User: How can a nanobody grip a largely helical surface where greasy methionines, leucines and an isoleucine lie among charged side chains? The target is an MmcQ/YjbR family DNA-binding protein.

Target sequence: MFRHCNNRKWFALIMDVPKNKLGLQGEEMLKVVDFKCDPILIGTLREEPGFFPAYHMSKDSWITVALDGSVSDDKTKMLLDMSYEATIPKTCKKRY

Starting nanobody: EVQLVESGGGLVQAGGSLRLSCVASGITISNSATAWYRQPPGNERDWVATILGDRTMYADSVKGRFTVSRDNAKNTLYLQMNSLEPEDTATYYCWDNRNKIWGQGTLVTVSS

The two are predicted to dock like this:
Amino acid sequence: MFRHCNNRKWFALIMDVPKNKLGLQGEEMLKVVDFKCDPILIGTLREEPGFFPAYHMSKDSWITVALDGSVSDDKTKMLLDMSYEATIPKTCKKRY
Amino acid sequence: EVQLVESGGGLVQAGGSLRLSCVASGITISNSATAWYRQPPGNERDWVATILGDRTMYADSVKGRFTVSRDNAKNTLYLQMNSLEPEDTATYYCWDNRNKIWGQGTLVTVSS
């Protein structure tokens, strides 16, 4: 669970989710992370392996990403950084 | 004034190449996730490619044919499009993730 310093908005949420709650076969737990994500990008990514409609968060603005190796570390890091950027309060970073 | 301005669109034959530019003003794009999207005629806007720092990612439909890049000195995002197909016909839009702004678009038409 990750929040910004000033506006307390979430930008990432890590959880264990049963596979059948993600539309997969079985009840095995899968470690996933939710990121805030642009709706248009979500539409494209959900068609790729390792991406799912958001679990627990709004499906219109969040995406669920498997942490089982099906999504490259580079993609996961990009999505994390993009979620962080998208949720930064406009005045918070100007400090310093 | 914060603005993204795309250019470089036009008419090109299938198999051809085209390079799009997106010049940013009023913001710095070197430390932001910036992206190309496209909207085919009569269809929804689709994601094409994103660059953030040294990392890039592409929609499966363009992987291997399109390359996104950035020139930080010129504050400009590029999309090199090779092996163009009629299905690539669309208005191409620049997007900045940090500031949540779109450019106005540049039309690419690929004829057979």

Advisor: It has to cover the hydrophobic patch while accommodating the surrounding charges. All structures and outcomes here are computed predictions, untested by experiment. Numbering runs sequentially along each chain, without an antibody scheme, and each nanobody mutant is compared with the running best, initially the starting design.

User: In CDR2, Arg55 lies against target Asp74, Lys77 and Met78, forming a salt bridge with Asp74. Is arginine 55 to threonine harmful or helpful?

Advisor: Very harmful, the prediction suggests. No reliable binding pose emerges, perhaps because short, neutral threonine cannot replace that salt bridge.

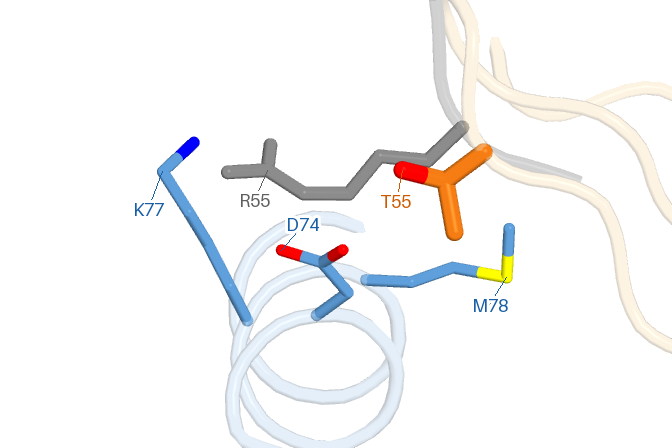
Arginine 55 to threonine, with the old side chain gray, the new one orange, and target Asp74, Lys77 and Met78 blue. These views use one predicted model apiece and draw its polar contacts as dashes; the text counts only contacts that most of the models share.

User: CDR3's Lys100 grazes target Ala86. Weaker or stronger: the binder with lysine 100 to valine plus arginine 55 to valine?

Advisor: Predicted to be far weaker, with no dependable pose. Losing the arginine could again be enough.

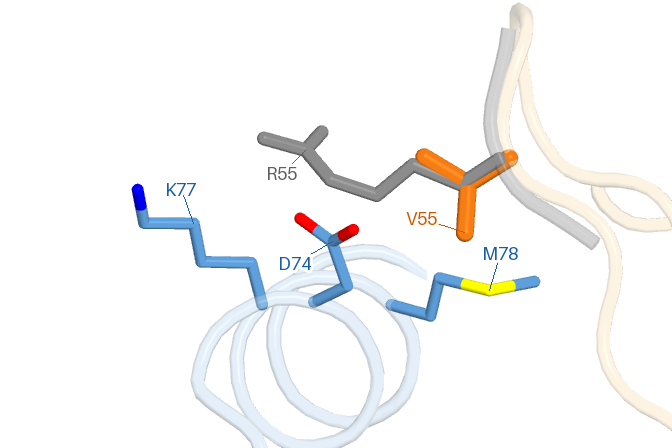
Arginine 55 to valine, overlaid on the earlier pose near target Asp74, Lys77 and Met78.

User: CDR3's Asn97 hydrogen-bonds to target Glu85 and the Met82 backbone. Does asparagine 97 to tyrosine weaken or strengthen the grip?

Advisor: It greatly weakens the predicted grip, leaving placement uncertain. The bulky ring probably cannot reproduce those bonds.

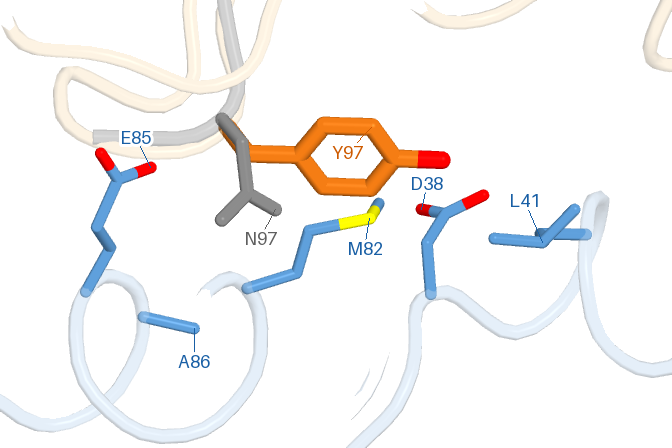
Asparagine 97 to tyrosine, overlaid on the earlier pose near target Met82 and Glu85.

User: CDR2's Met57 rests on target Lys75, Met78 and Met82, while CDR1's Asn31 brushes target Glu85. Would combining asparagine 31 to tyrosine, methionine 57 to proline and lysine 100 to isoleucine lose grip?

Advisor: Yes, the modelled grip loosens sharply, with no settled pose. Proline may remove packing and distort the backbone, though its effect is not isolated.

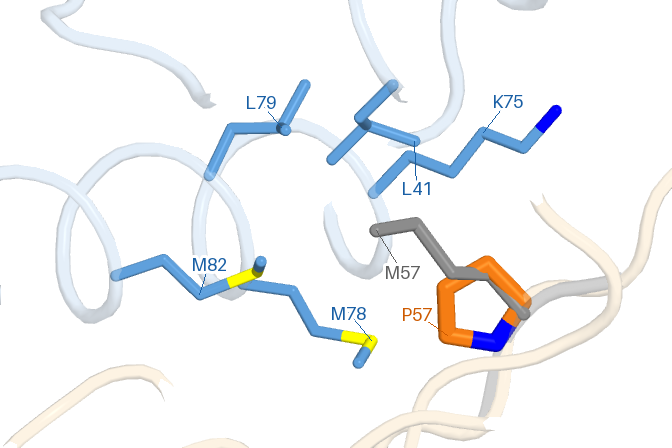
Methionine 57 to proline, overlaid on the earlier pose near target Lys75, Met78 and Met82.

User: CDR2's Leu52 contacts target Met78 and Asp81. Is leucine 52 to phenylalanine, with asparagine 97 to glutamine, harmful or helpful?

Advisor: Very harmful, as computed. Without a trustworthy pose, contacts cannot show which mutation is responsible.

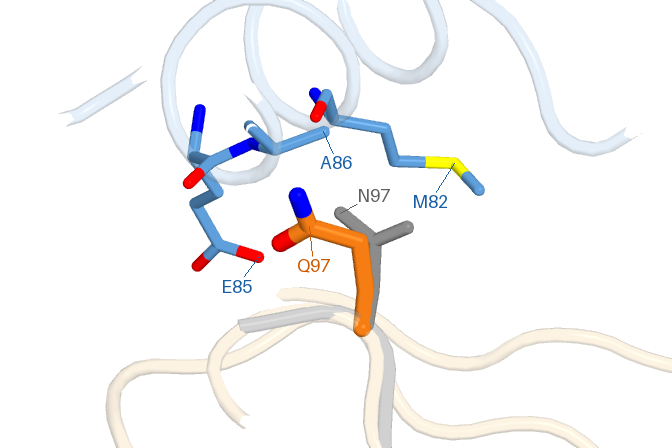
Asparagine 97 to glutamine, overlaid on the earlier pose near target Met82 and Glu85.

User: Weaker or stronger: asparagine 31 to tyrosine alone, at that glancing contact with target Glu85?

Advisor: Neither, by prediction. Tyrosine also just brushes it, suggesting a peripheral position. The starting design remains the running best.

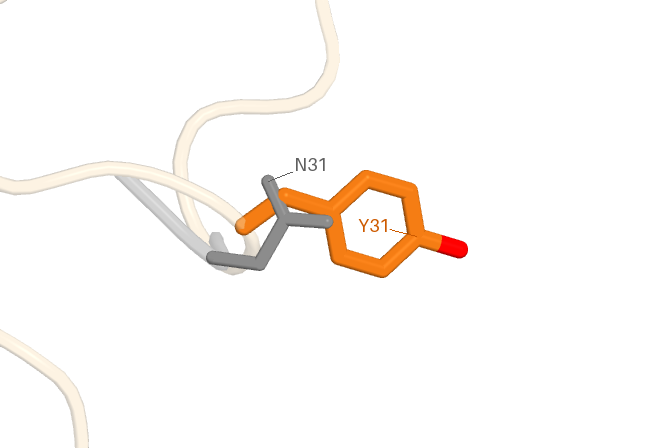
Asparagine 31 to tyrosine, with no target residue near enough to draw.

User: CDR2's Ala59 skims target Thr44 and Glu48. Does alanine 59 to proline, with arginine 55 to glutamate, weaken or strengthen binding?

Advisor: It weakens predicted binding severely, and no clear pose forms. Glutamate plausibly repels target Asp74, and proline may add strain.

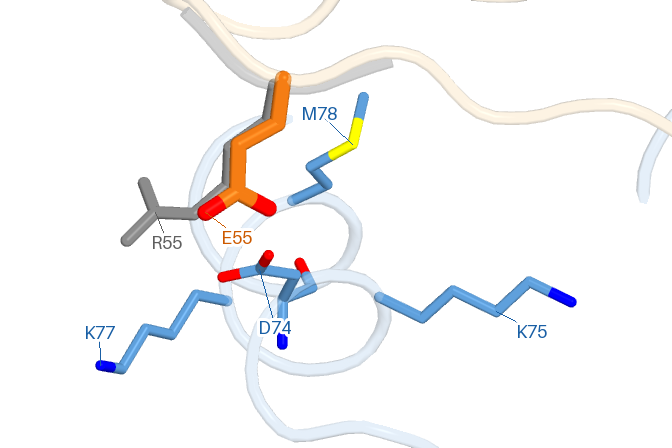
Arginine 55 to glutamate, overlaid on the earlier pose near target Asp74 and Lys77.

User: CDR2's Ile51 hardly reaches target Met78. Would isoleucine 51 to methionine plus alanine 59 to threonine lose grip?

Advisor: No, the predicted grip tightens, and both enter the running best. Met51 only grazes target Met78, and Thr59 target Thr44, so these contacts leave the gain unexplained.

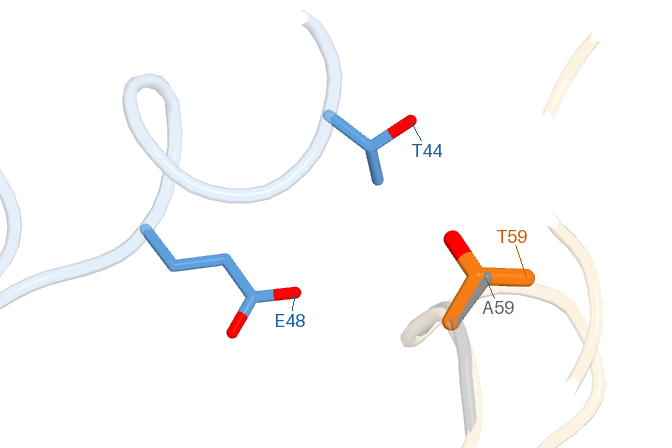
Alanine 59 to threonine beside target Thr44 and Glu48.

User: Arg55 now bridges to target Asp74 and Asp81, while Asn97 and the backbone of CDR1's Ala33 hydrogen-bond to target Glu85. Is alanine 33 to arginine, with arginine 55 to tryptophan and asparagine 97 to tryptophan, harmful or helpful?

Advisor: Very harmful in the prediction, which finds no convincing pose. Crowding and lost polar bonds are both plausible.

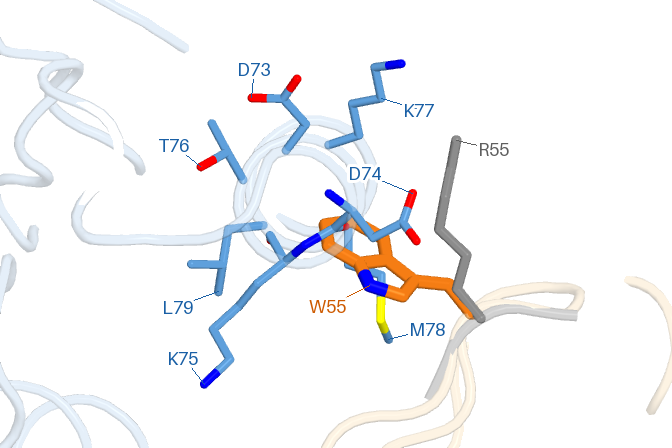
Arginine 55 to tryptophan, overlaid on the earlier pose near target Asp74, Lys77 and Met78.

User: CDR1's Ser32 brushes target Glu85, and Met57 now also reaches target Leu79. Weaker or stronger: serine 32 to glutamate with methionine 57 to phenylalanine?

Advisor: Much weaker, as modelled, with uncertain placement. The acids may repel each other, or the rigid ring may fit poorly.

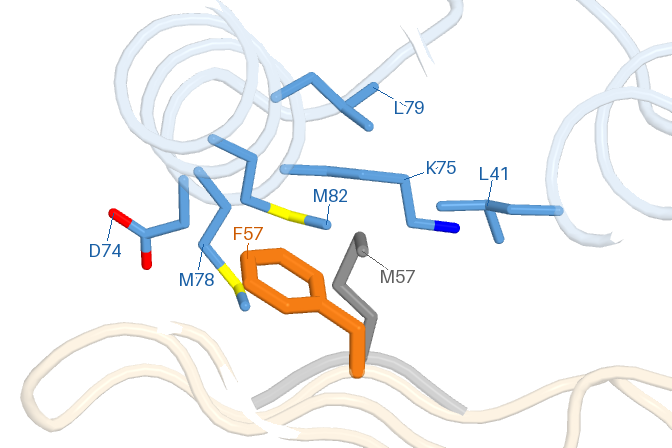
Methionine 57 to phenylalanine, overlaid on the earlier pose near target Met78, Leu79 and Met82.

User: In CDR3, Trp95 grazes target Asp38, and Arg98 forms a salt bridge with target Glu85. Do methionine 57 to leucine, tryptophan 95 to threonine and arginine 98 to histidine together weaken or strengthen the grip?

Advisor: They greatly weaken the computed grip. No pose is reliable, but losing both a charge pair and aromatic bulk may contribute.

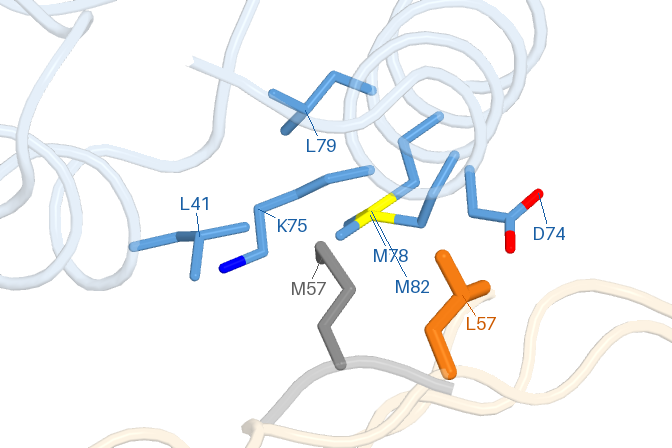
Methionine 57 to leucine near target Lys75, Met78 and Met82.

User: At those same contacts with target Glu85 and Asp38, would serine 32 to glycine, tryptophan 95 to aspartate and asparagine 97 to glutamate lose grip?

Advisor: Yes, a large loss is predicted, without a credible pose. Adding acids beside target acids probably causes repulsion.

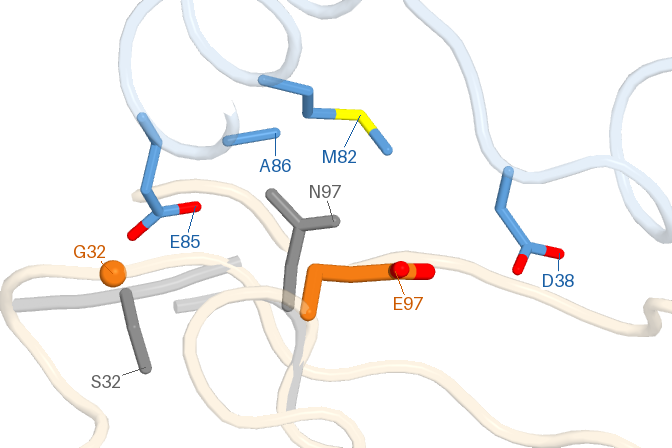
Asparagine 97 to glutamate and serine 32 to glycine, overlaid on the earlier pose near target Asp38 and Glu85.

User: Met57 still touches target Lys75, Met78, Leu79 and Met82. Is methionine 57 to isoleucine alone harmful or helpful?

Advisor: Very harmful here, the prediction says. Ile57 meets target Asp74, Lys75 and Met78 but misses Leu79 and Met82. In the framework, Tyr37 loses its hydrogen bond to target Asp38, although Trp47 gains a backbone hydrogen bond with target Thr44 and Asp60 a salt bridge with target Lys75. This design may depend on methionine's reach.

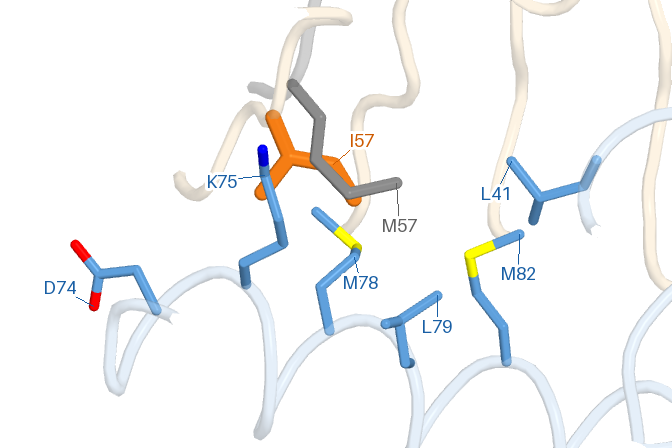
Methionine 57 to isoleucine near target Met78, Leu79 and Met82.

User: Leu52 still contacts target Met78 and Asp81, Asn97 bonds to target Met82 and Glu85, and Lys100 skims target Ala86. Weaker or stronger: leucine 52 to lysine, asparagine 97 to glutamine and lysine 100 to glutamine together?

Advisor: Far stronger by prediction, so all three join the running best. Lys52 keeps leucine's contacts, Gln97 keeps the backbone bond while resting against target Met82 and Glu85, and Gln100 makes no lasting contact. Ala33 gains packing against target Met82, and Trp47 adds contacts with target Thr44 and Leu45. The hydrogen bonds from Ala33 and Tyr37 disappear, as does Arg98's packing.

Since Gln97 also appeared in the poor mutant with Phe52, positive charge near target Asp81 is an attractive explanation, but no mutant isolates it.

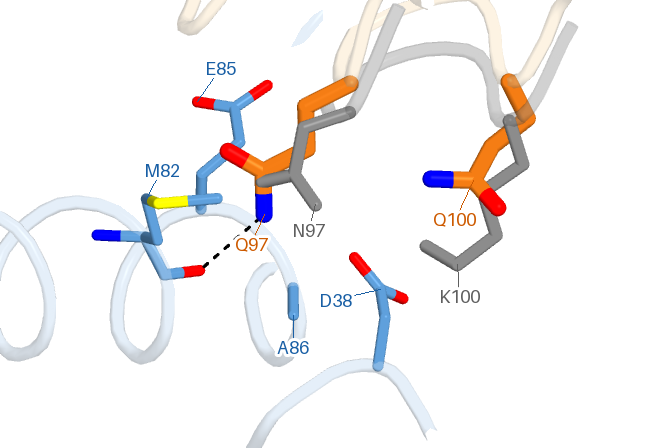
Asparagine 97 to glutamine and lysine 100 to glutamine, with target Met82, Glu85 and Ala86.

User: Met57 now touches only target Lys75, Met78 and Leu79. Does methionine 57 to isoleucine weaken or strengthen this version?

Advisor: It strengthens predicted binding and is carried forward. Ile57 again meets target Asp74, Lys75 and Met78, while Arg55 gains packing against target Asp74 and Trp95 against target Met82. With other residues covering Met82, methionine's reach may have become dispensable.

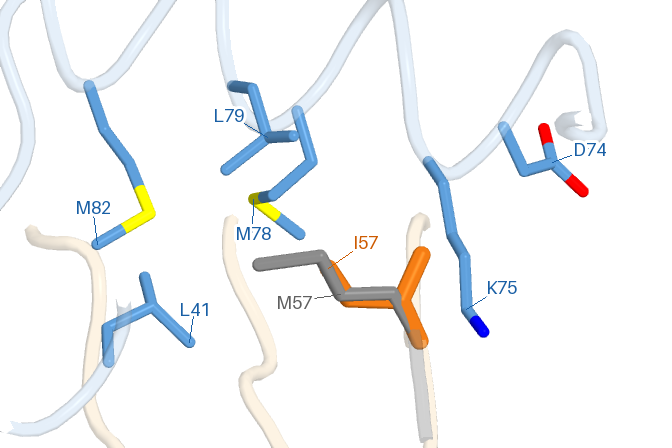
Methionine 57 to isoleucine near target Asp74, Lys75 and Met78.

User: Arg98 retains its salt bridge with target Glu85. Would arginine 98 to asparagine lose grip?

Advisor: Yes, the expected grip loosens. Asn98 scarcely reaches that glutamate, so the missing charge pair is the likely cost.

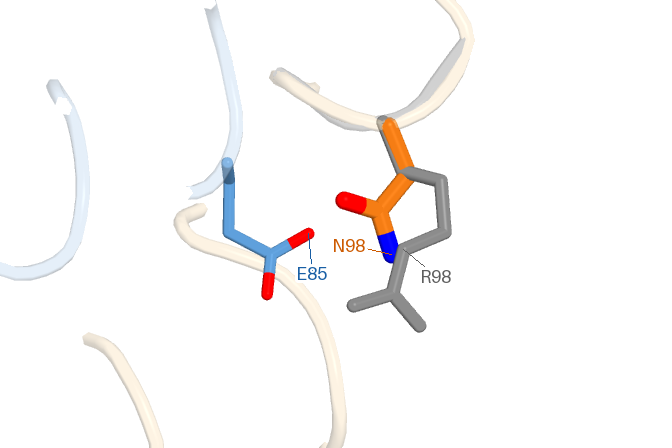
Arginine 98 to asparagine beside target Glu85.

User: Ala33 sits against target Met82, and CDR2's Thr56 grazes target Met78. Is alanine 33 to leucine with threonine 56 to leucine harmful or helpful?

Advisor: Very harmful, as modelled. Leu33 contacts target Met78 and Met82, Leu56 skims target Asp74 and Met78, and Thr50 loses contact with target Met82. Extra bulk at 33 may disturb a close fit.

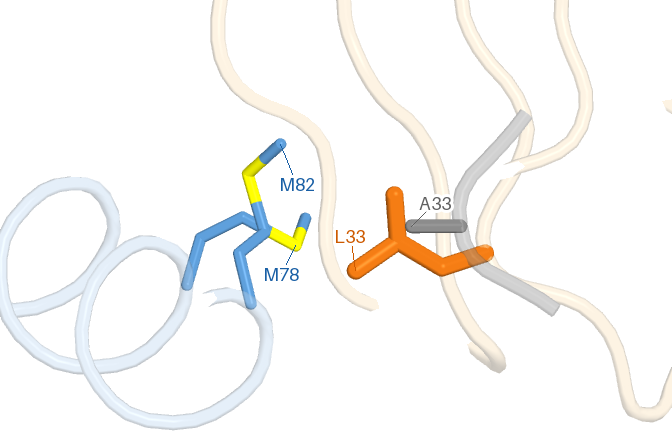
Alanine 33 to leucine beside target Met78 and Met82.

User: Thr59 now hydrogen-bonds to target Glu48. Weaker or stronger: threonine 59 to arginine?

Advisor: Neither, as computed, so threonine stays. Arg59 lies against target Thr44 instead, perhaps an even trade.

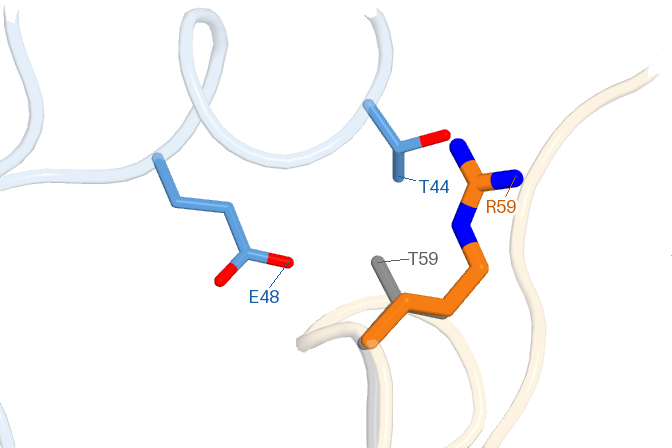
Threonine 59 to arginine beside target Thr44 and Glu48.

User: Which design is best overall?

Advisor: The one carrying Met51, Lys52, Ile57, Thr59, Gln97 and Gln100. It has a confidently modelled interface and is predicted to bind far better than the start.

Its sequence: EVQLVESGGGLVQAGGSLRLSCVASGITISNSATAWYRQPPGNERDWVATMKGDRTIYTDSVKGRFTVSRDNAKNTLYLQMNSLEPEDTATYYCWDQRNQIWGQGTLVTVSS

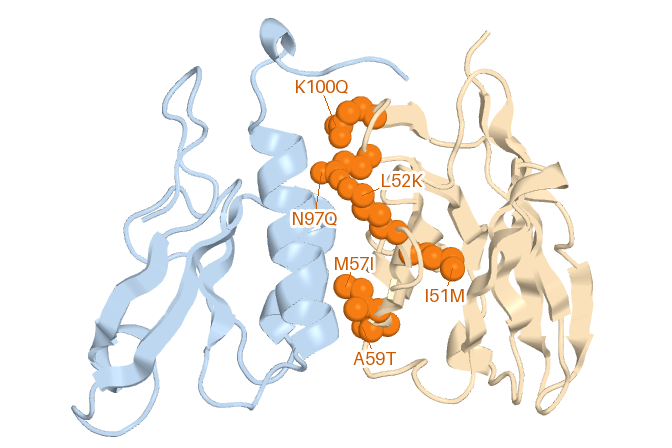
The whole complex, with the target pale blue, the binder pale orange and the mutated side chains as orange spheres.

User: What does this target want from a binder?

Advisor: The predictions favor close packing bordered by positive charges. Ala33, Thr50, Ile57, Trp95 and Gln97 together cover target Met78 and Met82, while framework Tyr37, Arg45, Trp47 and Trp102 cover the patch of target Ile40, Leu41, Thr44 and Leu45. Long, basic Arg55, Lys52 and Arg98 pair with target Asp74, Asp81 and Glu85, respectively.

They also favor an amide at 97 that bonds to the target backbone, and probably a small residue at 33. Position 57 suits methionine or isoleucine depending on its neighbors, so a rejected mutation can deserve another look once the surroundings change. They argue against removing the arginines at 55 and 98 or putting an aromatic ring at 97 and, less certainly, against adding acids opposite the target's own.